# Mutating a minibinder against a CRP/FNR family regulator

The target was a CRP/FNR family transcriptional regulator (anaerobic regulatory protein) from Negativicutes.

Target sequence: MEKKATDLYIQKFSFWEHLSDEERKFLNDHTHPVKFAKGEMVQSGSDRCAGVMLVKKGRLRTYTLSSDGREVTLYRIEECDVGVMSASCALQSVTFHVLIEAEEDTEVLLTESDAFRRLANENVYVRCFGYEKASERLSEMLWKLQQVLFLSADQRLALFLSGESEKTGKEELHLTHEQIAKYMGSAREVVSRLLKYFSQEGIVEVRRGAIRIKDKNRLHQMAEG

Starting binder, the first template: DEPFLDFLESLLDFLEEILEYLDSEEFDPKDPGVRMLRQIIAYQIELLEILIEMFKNNSPNEETKKRARKIQKRLNKVMAKFFKNQ

Modelled complex:
């Protein structure tokens, strides 16, 4: 017995209801659970297409390297969401230089790139789903790139901290200065200097391994410039 | 040798391919979801063209920043409608 039990999470694909019984079987047969340990590389820049990944647990970070070797986080893929840039060859032939890392212990349902391509070529709802998800990811990338090109480092730091607080619902964020630098696309030393400034202004409190937001309104105003 | 510019240009090609596909006979042009997705892709193409121009020039001016912000605002509105209705 080698067939894995159908995982109800596969039905989170919005195109599921538009698949025939045969297409559903095909998708199930070519979709497998895969686990990644925290810090494990899911895709390095020269690797083959990994496939379409539906995140069941954990979180994936998609990033690129600047010309000086610093990491620039483009977006994260959260639980119940789908990563399609790890299967760009299933959507078109364009090669992307993105890296994907598990930020915590992560479990995904991985659909093989060739299987997804076949379904997308035969079923317009599958093809459209791929384009919808890629569009969503690209919007996140474009927003990040605009931040890097248009905003000052203090604006980017404020925007990041505010966003993290909103996402987690917490005012205390457990991030190192190096992690923040990777999300902002800045040098760690710049982040450290800016956090010291924000602390002196009463906007945050900096502790070992943590940053507490003290004045959300001023932080929001700082992000807007 | 500009790998980041190559990346941006590849994304532009990808978006243009999506737009061509959405204009094909495979889609009902009156479907509101199809229309919204086309609009999203069009705004993304405009933004990406601006970003490519700014990257090549290394010195974005205030008019270009203002253009990008206006398009981003419109994109955000359409994105919110499209994905809220999913």
């Amino acid at each position: 017995m080698e067939k894995k039990a159908t995982d109800l999470y596969i039905q989170k694909f919005s195109f599921w209801e538009h698949l025939s019984d045969e297409e559903r079987k095909f998708l199930n047969d070519h979709t497998h659970p895969v686990k990644f340990a925290k810090g494990e590389m899911v895709q390095s820049g020269s690797d083959r297409c990994a496939g379409v990944m539906l995140v069941k647990k954990g979180r994936l970070r998609t990033y690129t390297l600047s010309s000086d070797g610093r990491e620039v986080t483009l977006y994260r893929i959260e639980e119940c969401d789908v990563g399609v840039m790890s299967a760009s060859c299933a959507l078109q032939s364009v090669t992307f230089h993105v890296l994907i890392e598990a930020e915590e212990d992560t479990e995904v349902l991985l659909t093989e790139s060739d299987a997804f391509r076949r379904l997308a070529n035969e079923n317009v709802y599958v093809r459209c789903f791929g384009y919808e998800k890629a569009s969503e990811r690209l919007s996140e990338m474009l927003w990040k790139l605009q931040q890097v090109l248009f905003l000052s480092a203090d604006q980017r730091l404020a925007l990041f901290l505010s966003g993290e607080s909103e996402k987690t619902g917490k005012e205390e964020l457990h991030l190192t200065h190096e992690q923040i630098a990777k999300y902002m696309g800045s040098a760690r030393e710049v982040v450290s200097r800016l956090l010291k400034y924000f602390s002196q202004e009463g906007i945050v409190e900096v502790r070992r391994g943590a940053i507490r937001i003290k004045d959300k309104n001023r932080l929001h105003q700082m992000a807007e410039g | 040798d500009e790998p980041f510019l190559d990346f941006l240009e590849s994304l532009l090609d990808f978006l243009e391919e999506i737009l061509e596909y959405l204009d094909s006979e495979e889609f009902d042009p009156k479907d509101p979801g199809v229309r919204m997705l086309r609009q999203i892709i069009a705004y993304q193409i405009e933004l990406l063209e601006i970003l490519i121009e700014m990257f090549k020039n290394n010195s974005p001016n205030e008019e270009t920043k203002k253009r990008a912000r206006k398009i981003q605002k419109r994109l955000n509105k359409v994105m919110a409608k499209f994905f809220k209705n999913q």

Every structure and binding outcome here was predicted by computation, not measured.

## The helical face and the loop around target F96

The first trial made L51->F in binder helix 2, where leucine touched target L145, Q146, L149 and F150. Set against the template, the variant's predicted binding was far inferior. The ring reached target L142 but lost F150, suggesting that it fitted this hydrophobic patch less well.

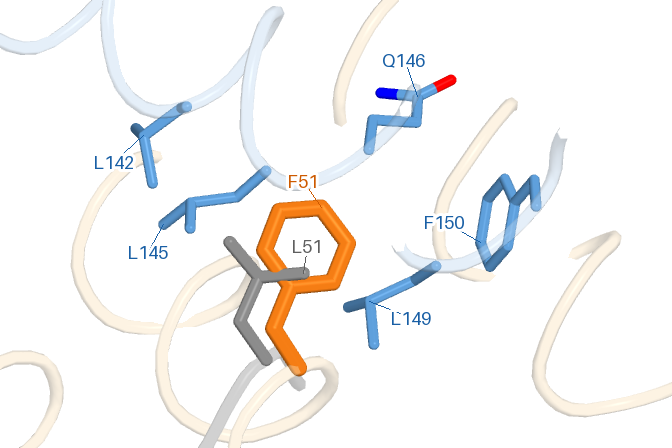
L51->F, with the old side chain gray, the new one orange, and target L142, L145, Q146, L149 and F150 blue. In every panel, a dashed line is a polar contact in that particular model; the discussion ignores those that don't recur across predictions.

Next came F7->M, L11->N and F27->W. On the target, these residues had touched F96 and V98, F96 and M141, and C128, respectively. In the model, the variant looked like a much worse binder than the template. All three replacements still made contact, but binder F14 lost target F96. Placing polar N11 against target F96 and L138 was one plausible cost.

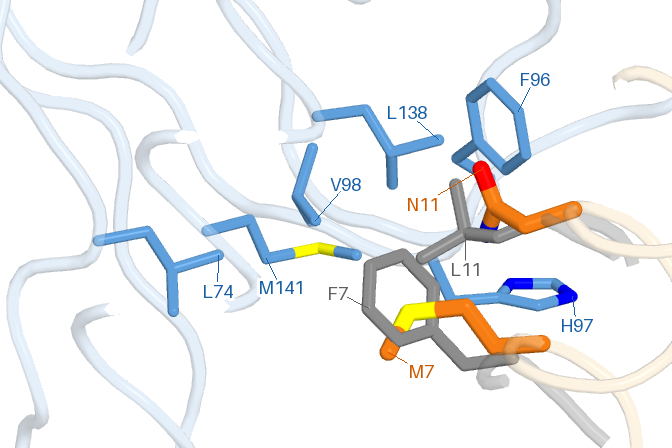
F7->M and L11->N near target F96, V98, L138 and M141.

F7->M was then tried alone, replacing the ring that lay against target F96 and V98. The prediction was a loss in affinity. Methionine touched target M141 instead, so the lost aromatic packing probably mattered. The drop was smaller than before, implicating L11->N, F27->W or both in the previous trial.

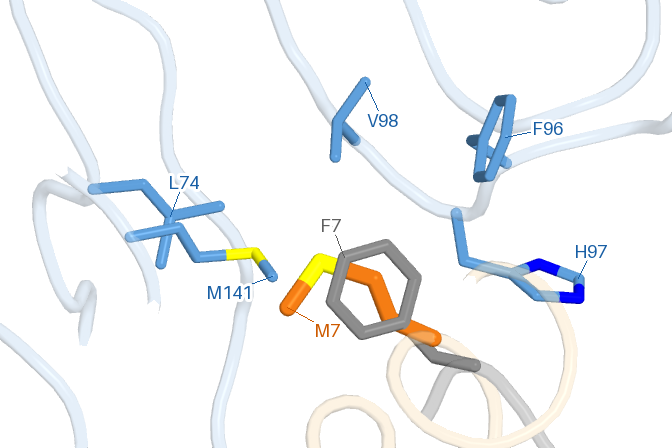
F7->M near target F96, V98 and M141.

Another trial combined F14->L, M54->I and K66->R. Binder F14 sat among target L91, Q92, F96 and A134, while binder M54 touched target F150 and binder K66 had no stable partner. The variant was predicted to perform worse than the template. The isoleucine kept F150 and the arginine stayed free, but the leucine only grazed target V94, making the missing ring the likeliest cause.

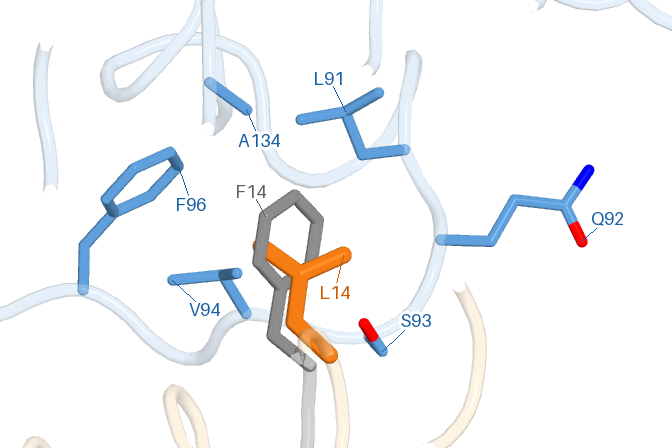
F14->L near target L91, Q92, V94, F96 and A134.

L11->F enlarged a binder residue that touched target F96 and M141. Our model estimated that it greatly diminished binding. The ring added target M85 and L138, yet binder F14, E17 and L48 lost target F96, Q92 and L142, respectively. Extra bulk seemingly gained contacts at the expense of other residues.

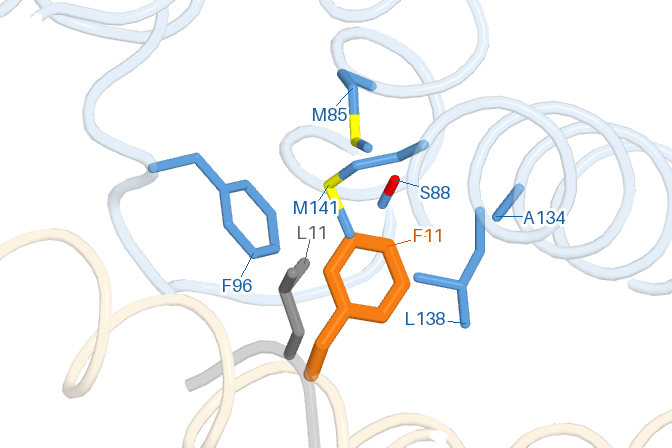
L11->F near target M85, F96, L138 and M141.

L11->K was tried with Q72->M and L75->S. Binder L11 touched target F96 and M141, binder Q72 met target W143 and hydrogen-bonded to Q146, and binder L75 brushed target S139. What the mutations did, basically, was sharply reduce predicted binding. The binder could not be placed reliably, so no contacts explained the result, though burying a charge at position 11 would probably be costly.

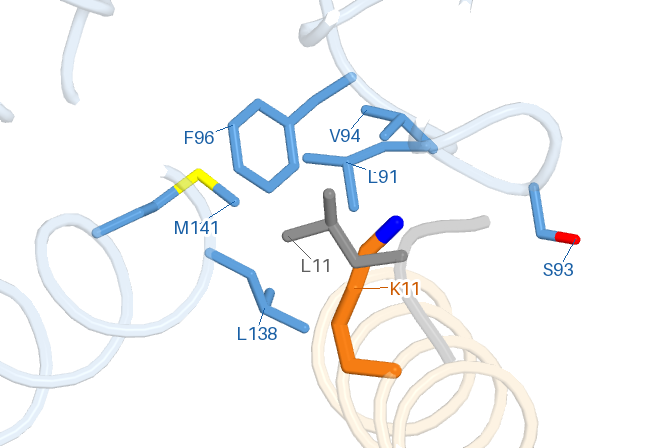
L11->K near target F96, L138 and M141.

S10->L replaced a small binder residue lying against target F96. Compared with the template, its computed binding proved far inferior. Leucine only skimmed target V94, and binder F14, E17 and L51 lost target F96, Q92 and Q146, respectively. There may have been too little room for a large side chain beside this loop.

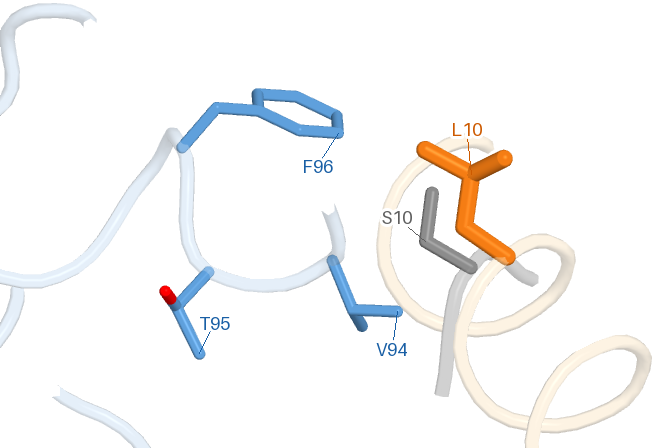
S10->L near target V94, T95 and F96.

F7->T, L47->H and F82->H changed each binder helix. The original residues, in order, touched target F96 and V98, grazed L142 and Q146, and leaned on E132. The modelled variant looked like a far worse binder than the template. No dependable arrangement emerged, leaving the cause open, although all three mutations made hydrophobic positions more polar.

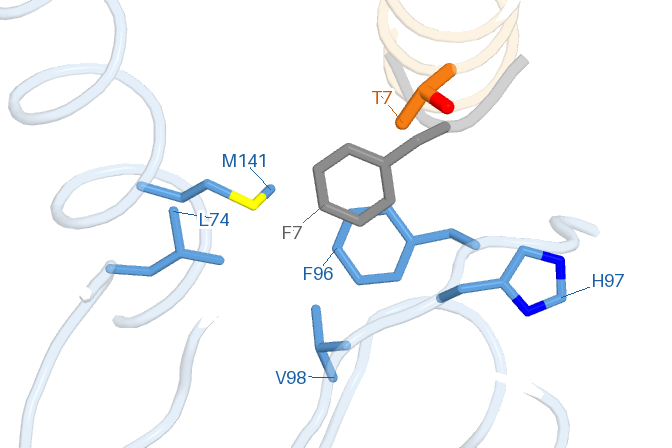
F7->T near target L74, F96 and V98.

F14->L returned with E26->I and L47->F. Binder F14 contacted target L91, Q92, F96 and A134, binder E26 had no lasting contact, and binder L47 brushed target L142 and Q146. Assessed against the target, the variant showed a large loss in predicted affinity. The new F47 settled against L142 and Q146, but I26 scarcely reached target V124, and L14 only grazed target M85 and L138. Leucine again seemed too small to replace the ring.

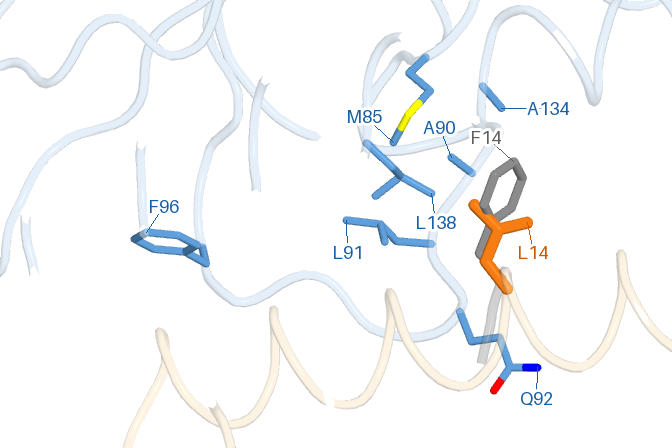
F14->L near target M85, L91, F96 and L138.

F7->V, F14->I and R69->A removed both binder rings that touched target F96, plus an arginine with no regular target partner. The variant was expected to perform far worse than the template. Its position on the target was uncertain, but the outcome fitted the earlier signs that positions 7 and 14 favored aromatic side chains.

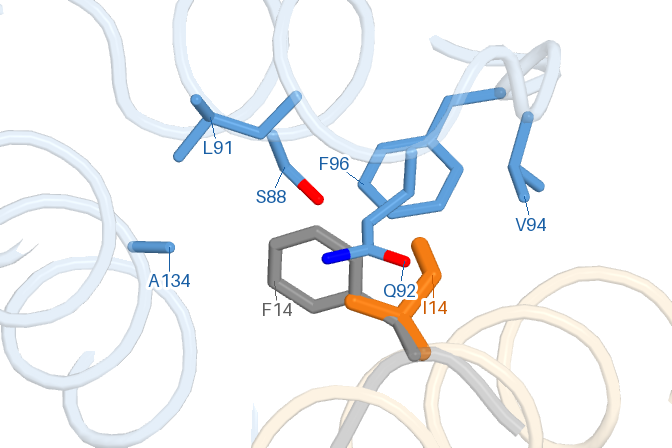
F14->I near target L91, Q92, F96 and A134.

L15->G, E17->R and M79->I altered binder residues touching target L138, Q92 and S139, respectively. Our model estimated that they strongly diminished binding. Glycine lost contact, arginine moved to target V94, and isoleucine hardly met S139. A new salt bridge from binder E26 to target R127 did not compensate. Glycine may have both left a cavity and destabilized helix 1, though its effect was not isolated.

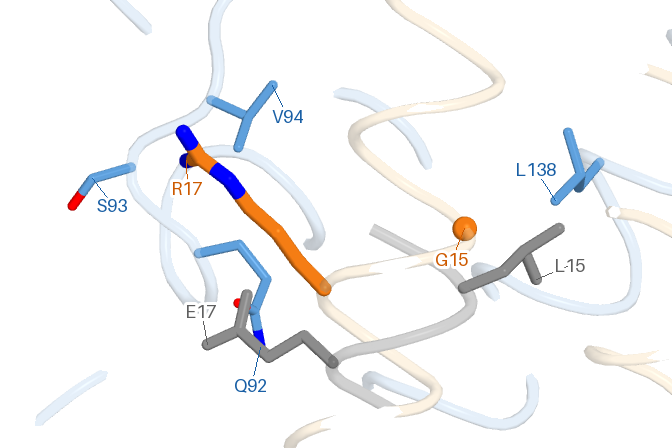
E17->R and L15->G near target Q92, V94 and L138.

## Around target E132 and S135

F82->Y added a hydroxyl to a ring in binder helix 3 that rested on target E132. What it did, in essence, was boost predicted binding. Tyrosine kept the packing and hydrogen-bonded to E132, probably the source of the gain, since a carboxylate readily accepts such a bond. Elsewhere, binder L22 and M79 gained target Y131 and E136, while binder Q44 lost its hydrogen bond to target S139. This variant became the template.

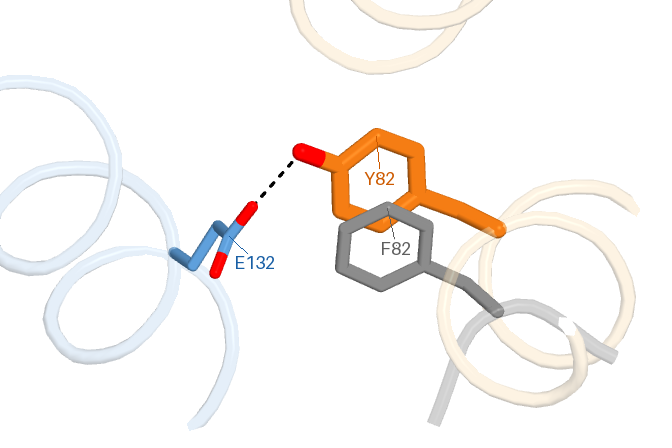
F82->Y beside target E132.

Q44->F, in binder helix 2, replaced a glutamine that hydrogen-bonded to the backbone of target S135 and touched S135 and L142. Set against the new template, its predicted binding was far inferior. The model gave no trustworthy placement. Phenylalanine cannot make that hydrogen bond, and it may also have been too bulky.

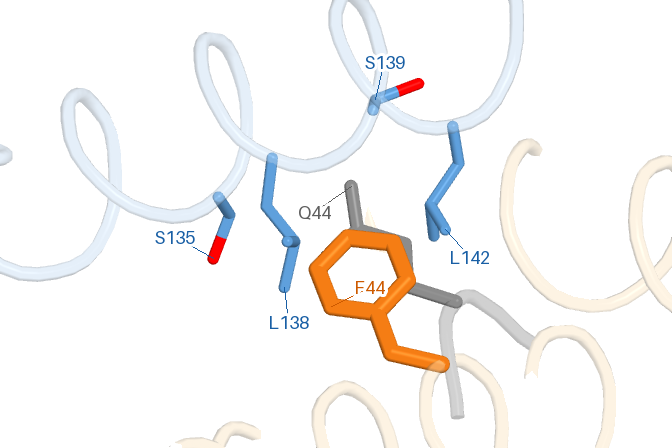
Q44->F near target S135, S139 and L142.

## Binder helix 1 and the edges of the interface

F4->R, L11->E and Q72->L came together. Binder F4 touched target S66 and L145, binder L11 touched target F96 and M141, and binder Q72 engaged target W143 and Q146. In the prediction, this looked like a much worse binder than the template. The binder shifted: arginine found no stable partner, glutamate lay against target L138, and leucine kept its neighbors without the hydrogen bond to Q146. Charges at two hydrophobic positions were the likely trouble.

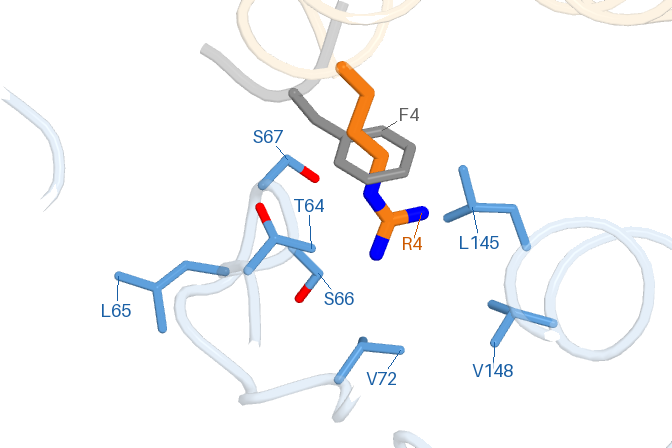
F4->R near target T64, S66 and L145.

The next trial joined D6->R, S10->G and M54->V. Binder D6 made no persistent contact, while S10 and M54 touched target F96 and F150, respectively. The computed result was a gain in affinity. Arginine stayed free, glycine only brushed F96, and valine kept F150. Binder F7 regained F96, and binder P60 and T64 reached F150. Smaller side chains may have let these residues approach, but no single mutation could be credited. All three entered the template.

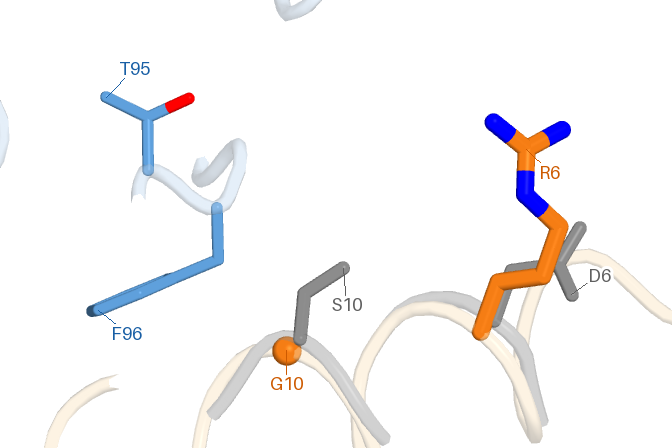
S10->G and D6->R near target T95 and F96.

F7->L, I18->Q and Y21->F followed. On the target, the phenylalanine touched T64, L74, F96 and V98, the isoleucine Q92 and Y131, and the tyrosine R127 and Y131. The variant was predicted to perform worse than the template. Binder F21 kept the same partners and Q18 hydrogen-bonded to target S135 and the Y131 backbone, but binder L7 traded target L74 and F96 for M141. The new hydrogen bonds apparently did not repay the lost packing.

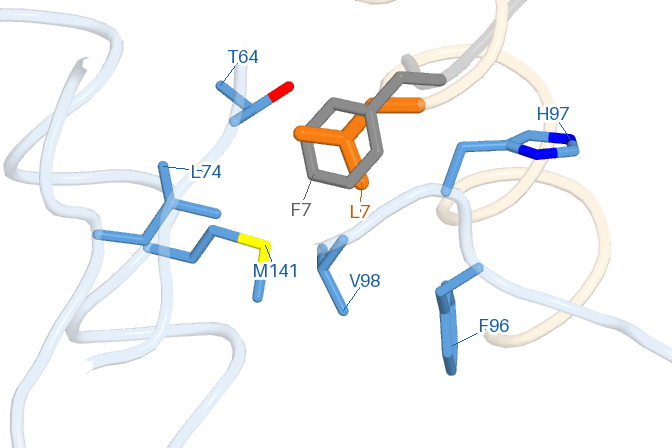
F7->L near target T64, L74, F96, V98 and M141.

## The whole interface

The best design carried D6->R, S10->G, M54->V and F82->Y, and was predicted to bind far better than the start.

Final sequence: DEPFLRFLEGLLDFLEEILEYLDSEEFDPKDPGVRMLRQIIAYQIELLEILIEVFKNNSPNEETKKRARKIQKRLNKVMAKYFKNQ

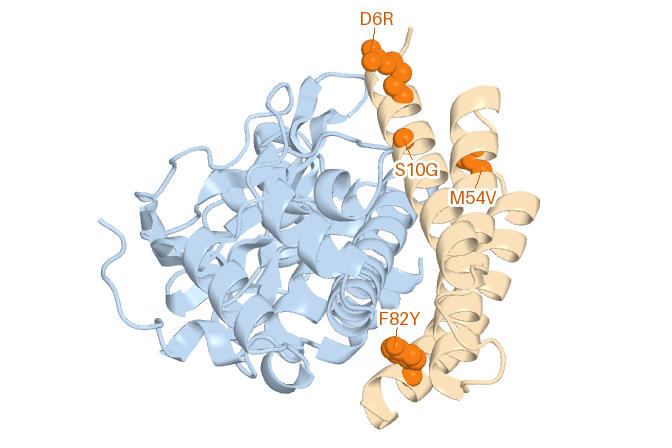
The final complex, with the target pale blue, the binder pale orange and the mutated side chains as orange spheres.

The predictions favored a hydrophobic face on binder helix 1, with F7, L11 and F14 gathered around target F96 and a small residue at position 10. In helix 2, they favored Q44, hydrogen-bonded to the backbone of target S135, and L51 against target L145, Q146 and L149. Valine sufficed at binder position 54, beside target F150. In helix 3, tyrosine at 82, bonded to target E132, was the only improvement traced to a single mutation.

They disfavored aromatic rings at binder positions 11, 44 and 51, and leucine at 10. Every variant that removed the ring at 7 or 14, or made position 11 polar or charged, also lost predicted affinity, although most of that evidence came from combined mutations.